A phenylalanine in the loop at the very start of the target's chain sits against the side chains of a nanobody. The target is a peptidyl-tRNA hydrolase from Pterygota, and the site also takes in nearby strands, helices and the chain's tail. Structures and effects on binding all come from computation, not measurement.

Target: MLFFSKPLKLVVVIRVDLKLTKGKTASQAAHAAVSCFKKALDTKESVAMKWFNLGQPKIVLKVDTEDEIMNLRQKAIDSDLVTALIRDAGRTQIASNTVTCLGIGPDYDEKIDAIVKDLKLL

Starting nanobody: QVQLQESGGGLVQAGGSLRLSCAASGNTYTIYQSGWYRQAPGKEREFVAGIVFSLTKYADSVKGRFTISRDNAKNTVYLQMNSLKPEDTAVYYCAAYTIYGSRTYWGQGTQVTVSS

Here is the predicted structure of the unmutated complex.
């Protein structure tokens, strides 16, 4: 922590095994971020607004399986973190209702890192 | 993994100017906060200037004389130092805080020496 308040972030975890195009990956990650912020406004407003006003820092991480997504989601829920599980509508690239990514946060770096620090960047 | 490399240090007369550069490489999109610190002989490292998003902050001792800026296309943070004083003599370190791994990275430092 260099200069400002305790750092906050939002994380999106993408399934790279699905081999989505760059555009699809970007739109799914955007969906996760918006859903997370909307939920956080309802349940953790002060945290959500701090994150929003300090530049909305976010990163995209990767996993290889749906099981990893579901495990991360449960750990995040157990840690009182906002989550958003995103499913694809099944257009051209994958089957309908396929889990594509998971949003976690926004929340303090420490809480989120307990869940995701070992994951690699997309 | 972020690497930082400072440049632009040197010897300058009091009242002069220098511009320091800090080039970042690696996973630079994970950088959230950037800044400059300095350490004079026999003293602790002290904050000089920082930048987060659109916000800047300065130590009182440099306010009005130093300006931090960022060029995102070049992944470079600058410190413009004007009206330099002998008490600004120090090793200047670039620092970056990343949201991946929640970690601060430091450059190796660049010497600034202000002669009277």
């Amino acid at each position: 922590m260099l200069f400002f308040s305790k750092p906050l972030k939002l994380v999106v975890v993408i399934r790279v095994d699905l081999k989505l195009t760059k555009g699809k990956t970007a739109s799914q990650a955007a969906h996760a971020a918006v859903s997370c912020f909307k939920k956080a406004l309802d349940t953790k407003e002060s945290v959500a607004m701090k994150w929003f006003n300090l530049g909305q820092p976010k990163i995209v991480l990767k996993v290889d399986t749906e099981d990893e997504i579901m495990n991360l989601r449960q750990k995040a829920i157990d840690s009182d973190l906002v989550t958003a599980l995103i499913r694809d509508a099944g257009r051209t690239q994958i089957a309908s209702n396929t889990v594509t990514c998971l949003g976690i946060g926004p929340d303090y770096d420490e809480k989120i890192d307990a869940i995701v620090k070992d994951l690699k960047l997309l | 993994q972020v690497q930082l490399q400072e440049s632009g240090g040197g010897l300058v007369q009091a009242g002069g100017s220098l511009r320091l550069s800090c080039a970042a490489s690696g996973n630079t999109y994970t950088i959230y906060q950037s800044g400059w610190y300095r350490q004079a002989p026999g003293k602790e490292r002290e904050f000089v200037a920082g930048i987060v998003f659109s916000l800047t902050k300065y130590a009182d001792s440099v306010k009005g004389r130093f300006t931090i800026s960022r060029d995102n296309a070049k992944n470079t943070v600058y410190l413009q130092m004007n009206s330099l004083k002998p008490e600004d003599t120090a090793v200047y370190y670039c620092a970056a805080y990343t949201i991946y791994g929640s970690r601060t990275y430091w450059g190796q430092g660049t010497q600034v020496t202000v002669s009277s």

Numbering is sequential along each chain, not by an antibody scheme. Replacements are always in the binder, and the residues they touch are the target's. Each trial builds on the running best.

How does the binder take p.Gly35Glu, p.Phe53His and p.Ser102Asn? Gly35 grazes Phe3, Phe53 in CDR2 rests on Leu54 and Gly55, and Ser102 in CDR3 hydrogen-bonds to Lys9, Asp109 and Asp113. The trio is predicted to be strongly deleterious. No reliable pose emerges, so the damage cannot be traced to one replacement.

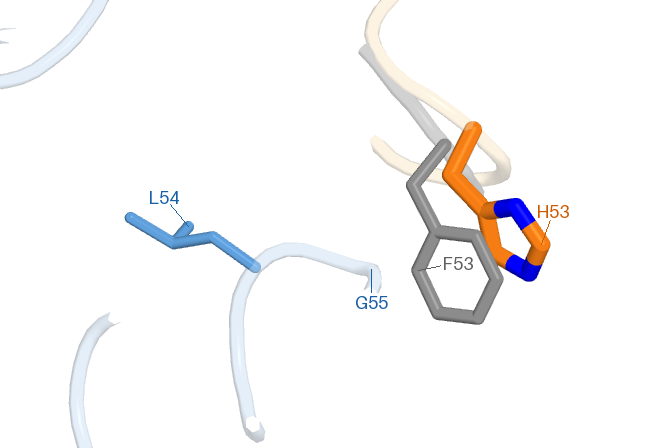
The p.Phe53His replacement by target Leu54 and Gly55, with the old side chain gray, the new one orange and target residues blue. Only one of the repeated predictions is pictured each time, with dashes for its possible hydrogen bonds; some don't hold up in repeat predictions, and the text doesn't count them.

What comes of p.Tyr97His and p.Tyr100Ile in CDR3? Tyr97 touches Leu2 and Pro7 and hydrogen-bonds to Asp109; Tyr100 covers Ile59, Leu61 and Leu121 and bonds to the Leu119 backbone. The variant scores far below the starting design. Its placement is uncertain, perhaps because shorter side chains cannot supply both the packing and the polar reach of tyrosine.

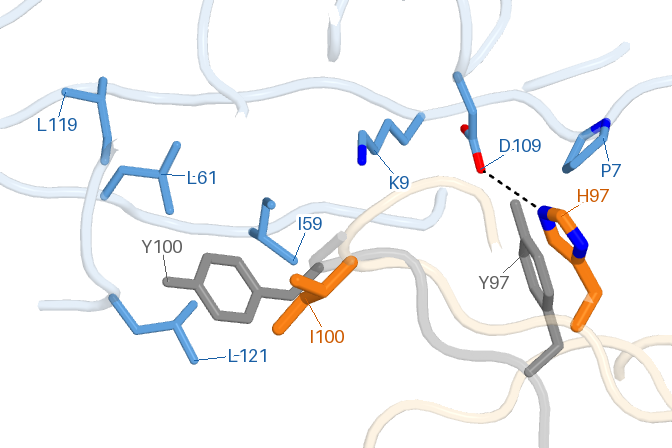
Replacements p.Tyr97His and p.Tyr100Ile among target Pro7, Ile59, Leu61, Asp109 and Leu121.

What about p.Asn27Pro, p.Tyr100Phe and p.Thr104Asn? Asn27 brushes Leu121, Thr104 brushes Met1, and Tyr100 has its hydrophobic patch and Leu119 bond. This set underperforms badly in silico. The model finds no dependable pose; losing the tyrosine hydroxyl could matter, but so could proline's constraint on CDR1.

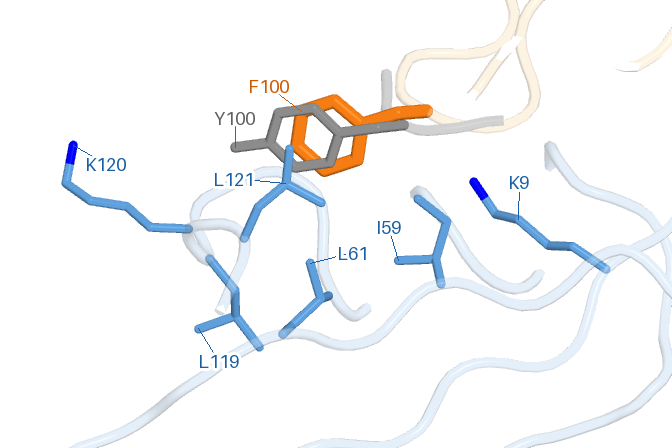
The p.Tyr100Phe replacement near target Ile59, Leu61, Leu119 and Leu121.

How does p.Ser102Tyr fare alone? The serine bonds to Lys9, Asp109 and Asp113. The replacement is predicted to diminish binding sharply. With no trustworthy pose to inspect, the likely explanation is that a bulky ring cannot fit where a small hydroxyl meets charged neighbors.

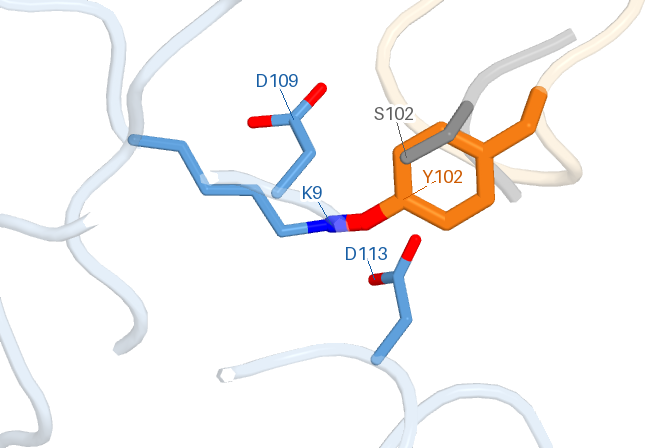
The p.Ser102Tyr replacement beside target Lys9, Asp109 and Asp113.

What follows from p.Phe53Tyr and p.Gly101Lys? Phe53 lies on Leu54 and Gly55, while Gly101 hardly reaches Asp113. The pair scores above the starting design and becomes the running best. Tyr53 keeps the same packing, and Lys101 lightly touches Lys9, Asp113 and Lys117. Attraction to the aspartate may help, though neither replacement is tested alone.

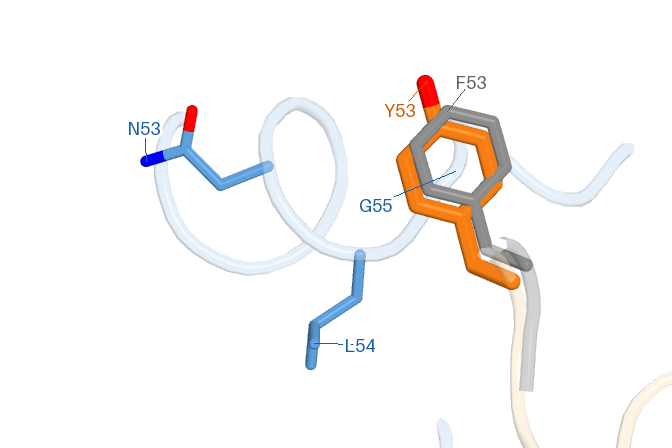
The p.Phe53Tyr replacement by target Asn53, Leu54 and Gly55.

And p.Tyr53Asp with p.Tyr97Arg? Tyr53 covers Leu54 and Gly55, and Tyr97 spans Leu2, Pro7 and Asp109. The combination is predicted to be deleterious. Asp53 retains only Gly55, and Arg97 keeps the packing but, despite its charge, makes no hydrogen bond to Asp109. Either loss could contribute.

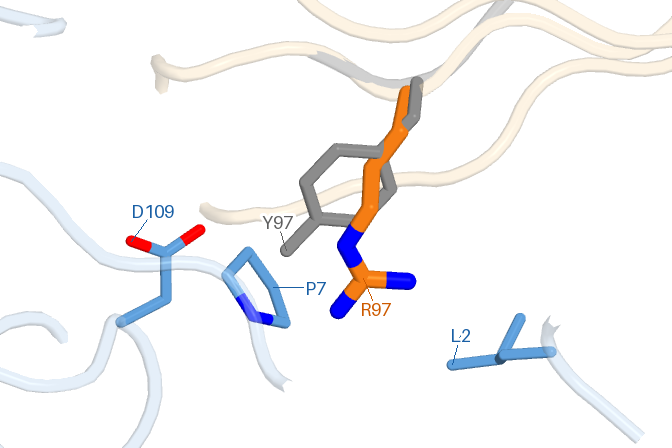
The p.Tyr97Arg replacement near target Leu2, Pro7 and Asp109.

What does p.Leu55Phe do in CDR2? The leucine leans on Phe4. This replacement is predicted to boost binding and is kept. Phe55 now meets target Leu54, and binder Tyr97 picks up Met1. The larger ring probably reaches hydrophobic surface that leucine misses.

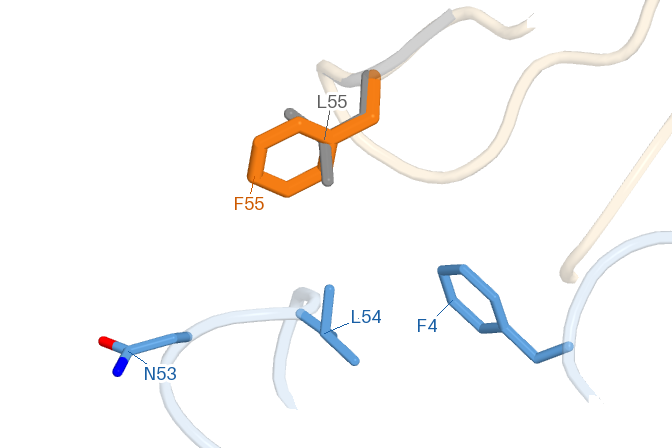
The p.Leu55Phe replacement with target Phe4, Asn53 and Leu54.

What happens with p.Thr98Ser? This CDR3 threonine has no lasting contact with the target. The variant outperforms the running best in silico and takes its place. Serine makes no steady contact either, and binder Tyr37 loses Leu2, so the contacts do not explain the gain.

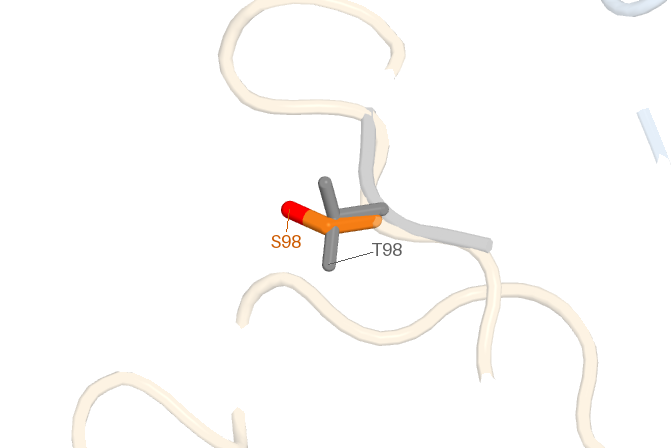
The p.Thr98Ser replacement, with no target residue near enough to draw.

Where do p.Thr30Leu and p.Tyr32Phe lead in CDR1? Thr30 touches Leu121; Tyr32 rests on Pro57 and bonds to the Leu54 backbone. Together they score below the running best. Leu30 keeps Leu121 and Phe32 packs against Leu54 and Pro57, but the hydrogen bond is gone. Binder Tyr29 also leaves Leu121, and Tyr100 leaves Ile59. Added hydrophobicity apparently fails to repay these losses.

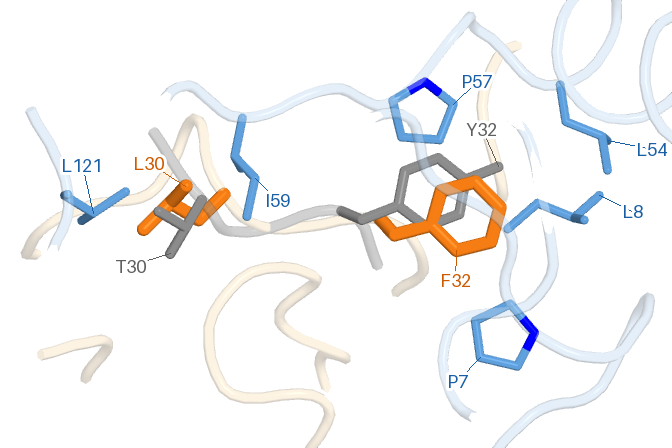
Replacements p.Thr30Leu and p.Tyr32Phe near target Leu54, Pro57, Ile59 and Leu121.

What is the effect of p.Ser34Val, p.Ser54Arg and p.Thr104Asp? Ser34 grazes Phe3, Ser54 has no regular partner, and Thr104 skims Met1 and Leu2. The set is predicted to be beneficial and is carried forward. Val34 brushes Met1 and Phe3, and Arg54 still lacks a partner. Asp104 and framework Tyr37 both hydrogen-bond to the Met1 backbone, while binder Ala95 packs against that residue. Securing the target's first residue is a plausible reason, though the credit cannot be divided.

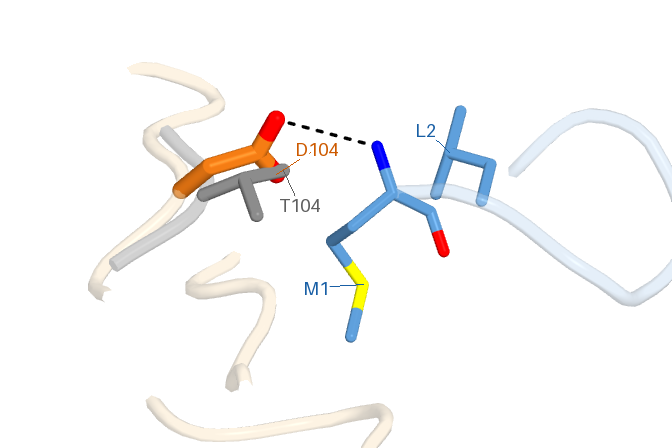
The p.Thr104Asp replacement beside target Met1 and Leu2.

How does p.Tyr53Arg compare? The tyrosine lies across Leu54 and Gly55. Arginine underperforms in silico. It gains a bond to the Gly55 backbone but gives up Leu54, and binder Tyr37 and Ala95 shift from Met1 to Leu2. Ring packing seems worth more here than the new bond.

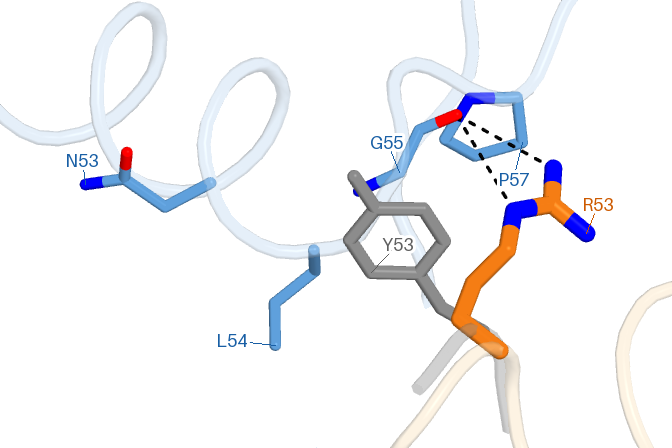
The p.Tyr53Arg replacement near target Leu54, Gly55 and Pro57.

What of p.Tyr53Ile and p.Asp104Ser? Tyr53 contacts Leu54 and Gly55, and Asp104 bonds to the Met1 backbone. The pair is predicted to diminish binding. Ile53 reaches only Gly55, and Ser104 touches Met1 without the bond. Both side chains may simply be too short.

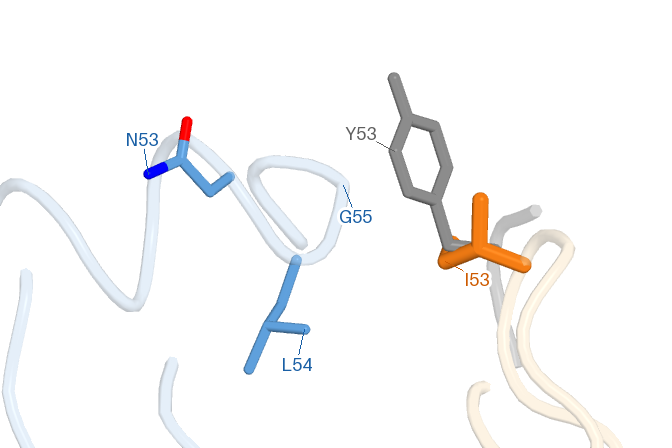
The p.Tyr53Ile replacement by target Asn53, Leu54 and Gly55.

What does p.Gln33Met change in CDR1? The glutamine sits against Phe3, and in the starting design it also bonds to that residue's backbone. The variant scores far below the running best. Met33 finds no steady partner and the pose moves, costing binder Tyr37 its Met1 bond, Tyr97 its Leu2 contact and Tyr100 its Lys120 contact. The two side chains are similar in size, so the amide likely helps set the binder's position.

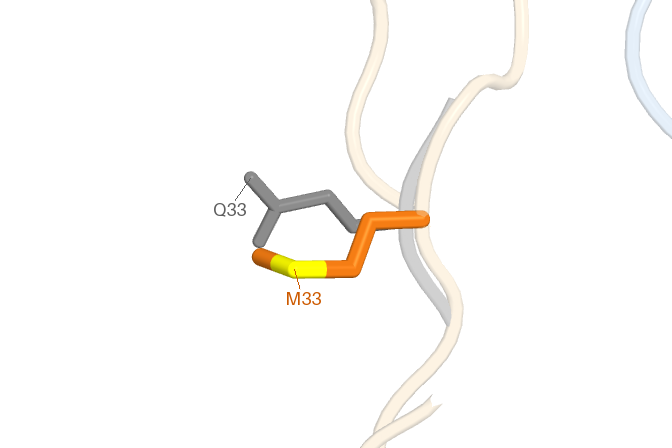
The p.Gln33Met replacement, with the old binder laid onto the new pose and no target residue near enough to draw.

How do p.Tyr53Gly, p.Lys101Arg and p.Asp104Thr work together? Tyr53 covers Leu54 and Gly55, Lys101 now rests on Lys117, and Asp104 holds the Met1 backbone. The three are predicted to be deleterious. Arg101 adds a bond to the Lys117 backbone, but Gly53 loses touch with the target, Thr104 lacks the Met1 bond, and binder Tyr32 releases the Leu54 backbone. These losses could mask any benefit from arginine.

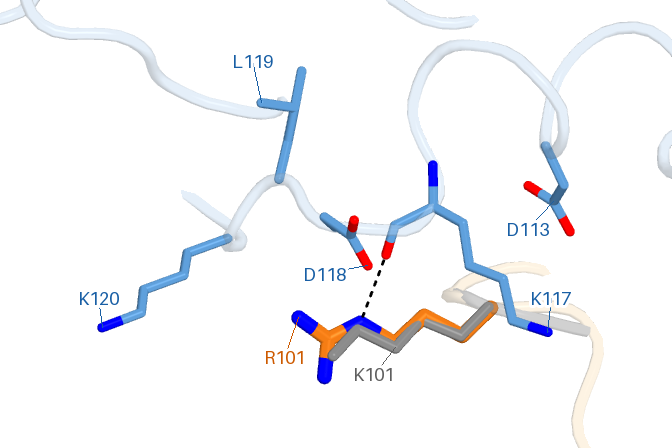
The p.Lys101Arg replacement near target Asp113, Lys117 and Lys120.

What results from p.Tyr29Ile, p.Tyr53Gln and p.Tyr97Leu? Tyr29 touches Leu121, Tyr53 touches Leu54 and Gly55, and Tyr97 lies on Met1, Leu2 and Pro7 while bonding to Asp109. In silico, the variant underperforms by a wide margin. Ile29 loses contact, Gln53 keeps only Gly55, and Leu97 only Leu2 and Pro7. Binder Ser102 picks up a bond to Asp109, but that evidently cannot offset the missing rings.

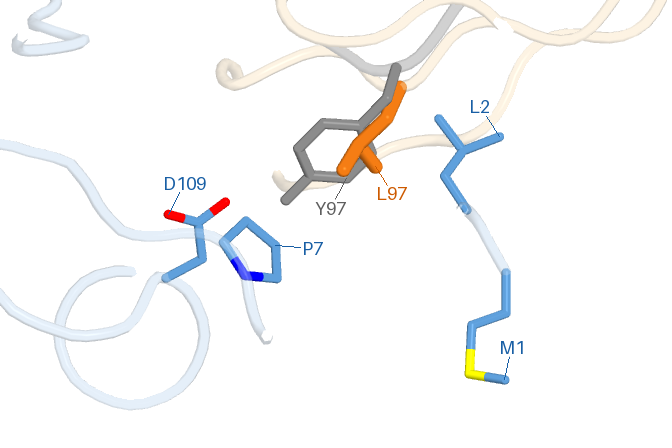
The p.Tyr97Leu replacement with target Met1, Leu2, Pro7 and Asp109.

What do p.Lys57Arg and p.Ser102Glu bring? Lys57 in CDR2 packs against Phe3 and bonds to its backbone, and Ser102 bonds to Asp113. The predicted effect is severely deleterious. No pose is convincing. Glutamate may be repelled by Asp109 and Asp113, although arginine's share is unknown.

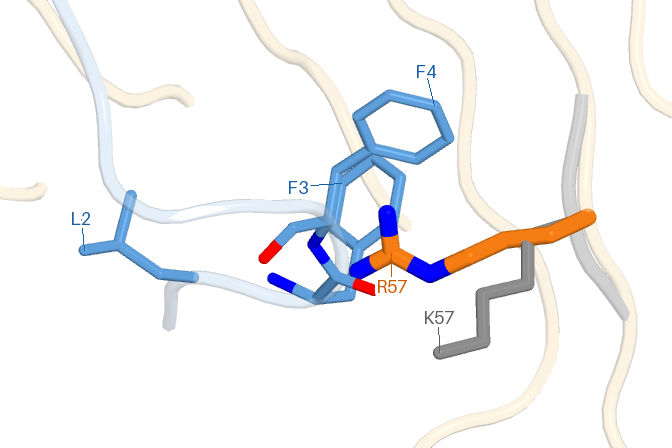
The p.Lys57Arg replacement near target Leu2, Phe3 and Phe4.

The best design overall carries p.Ser34Val, p.Phe53Tyr, p.Ser54Arg, p.Leu55Phe, p.Thr98Ser, p.Gly101Lys and p.Thr104Asp. It scores far above the start, with a confidently predicted interface.

Its sequence: QVQLQESGGGLVQAGGSLRLSCAASGNTYTIYQVGWYRQAPGKEREFVAGIVYRFTKYADSVKGRFTISRDNAKNTVYLQMNSLKPEDTAVYYCAAYSIYKSRDYWGQGTQVTVSS

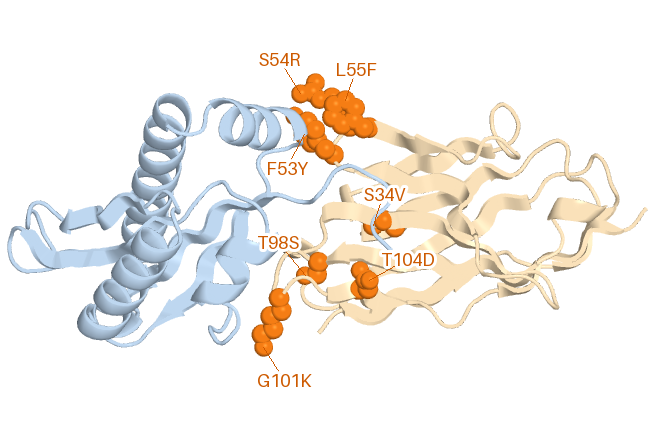
The final complex, with the target pale blue, the binder pale orange and the changed side chains as orange spheres.

The predictions favor a binder that wraps the target's opening loop, with Gln33, Phe47 and Lys57 against Phe3, and with Tyr37 and Asp104 bonded to the Met1 backbone. Target Leu54 appears to suit aromatic rings at binder positions 53 and 55. In CDR3, binder Ile99 lies along target Pro57 to Ile59, and a small polar Ser102 faces Asp113. The tyrosines at binder positions 32, 97 and 100 each combine packing with a hydrogen bond and look worth keeping, though none is replaced alone.

The predictions argue against methionine at binder position 33, arginine at 53 and a bulky ring at 102. Less certainly, because other replacements accompany them, they also disfavor other non-aromatic residues at 53, an acid at 102, and serine or threonine in place of Asp104.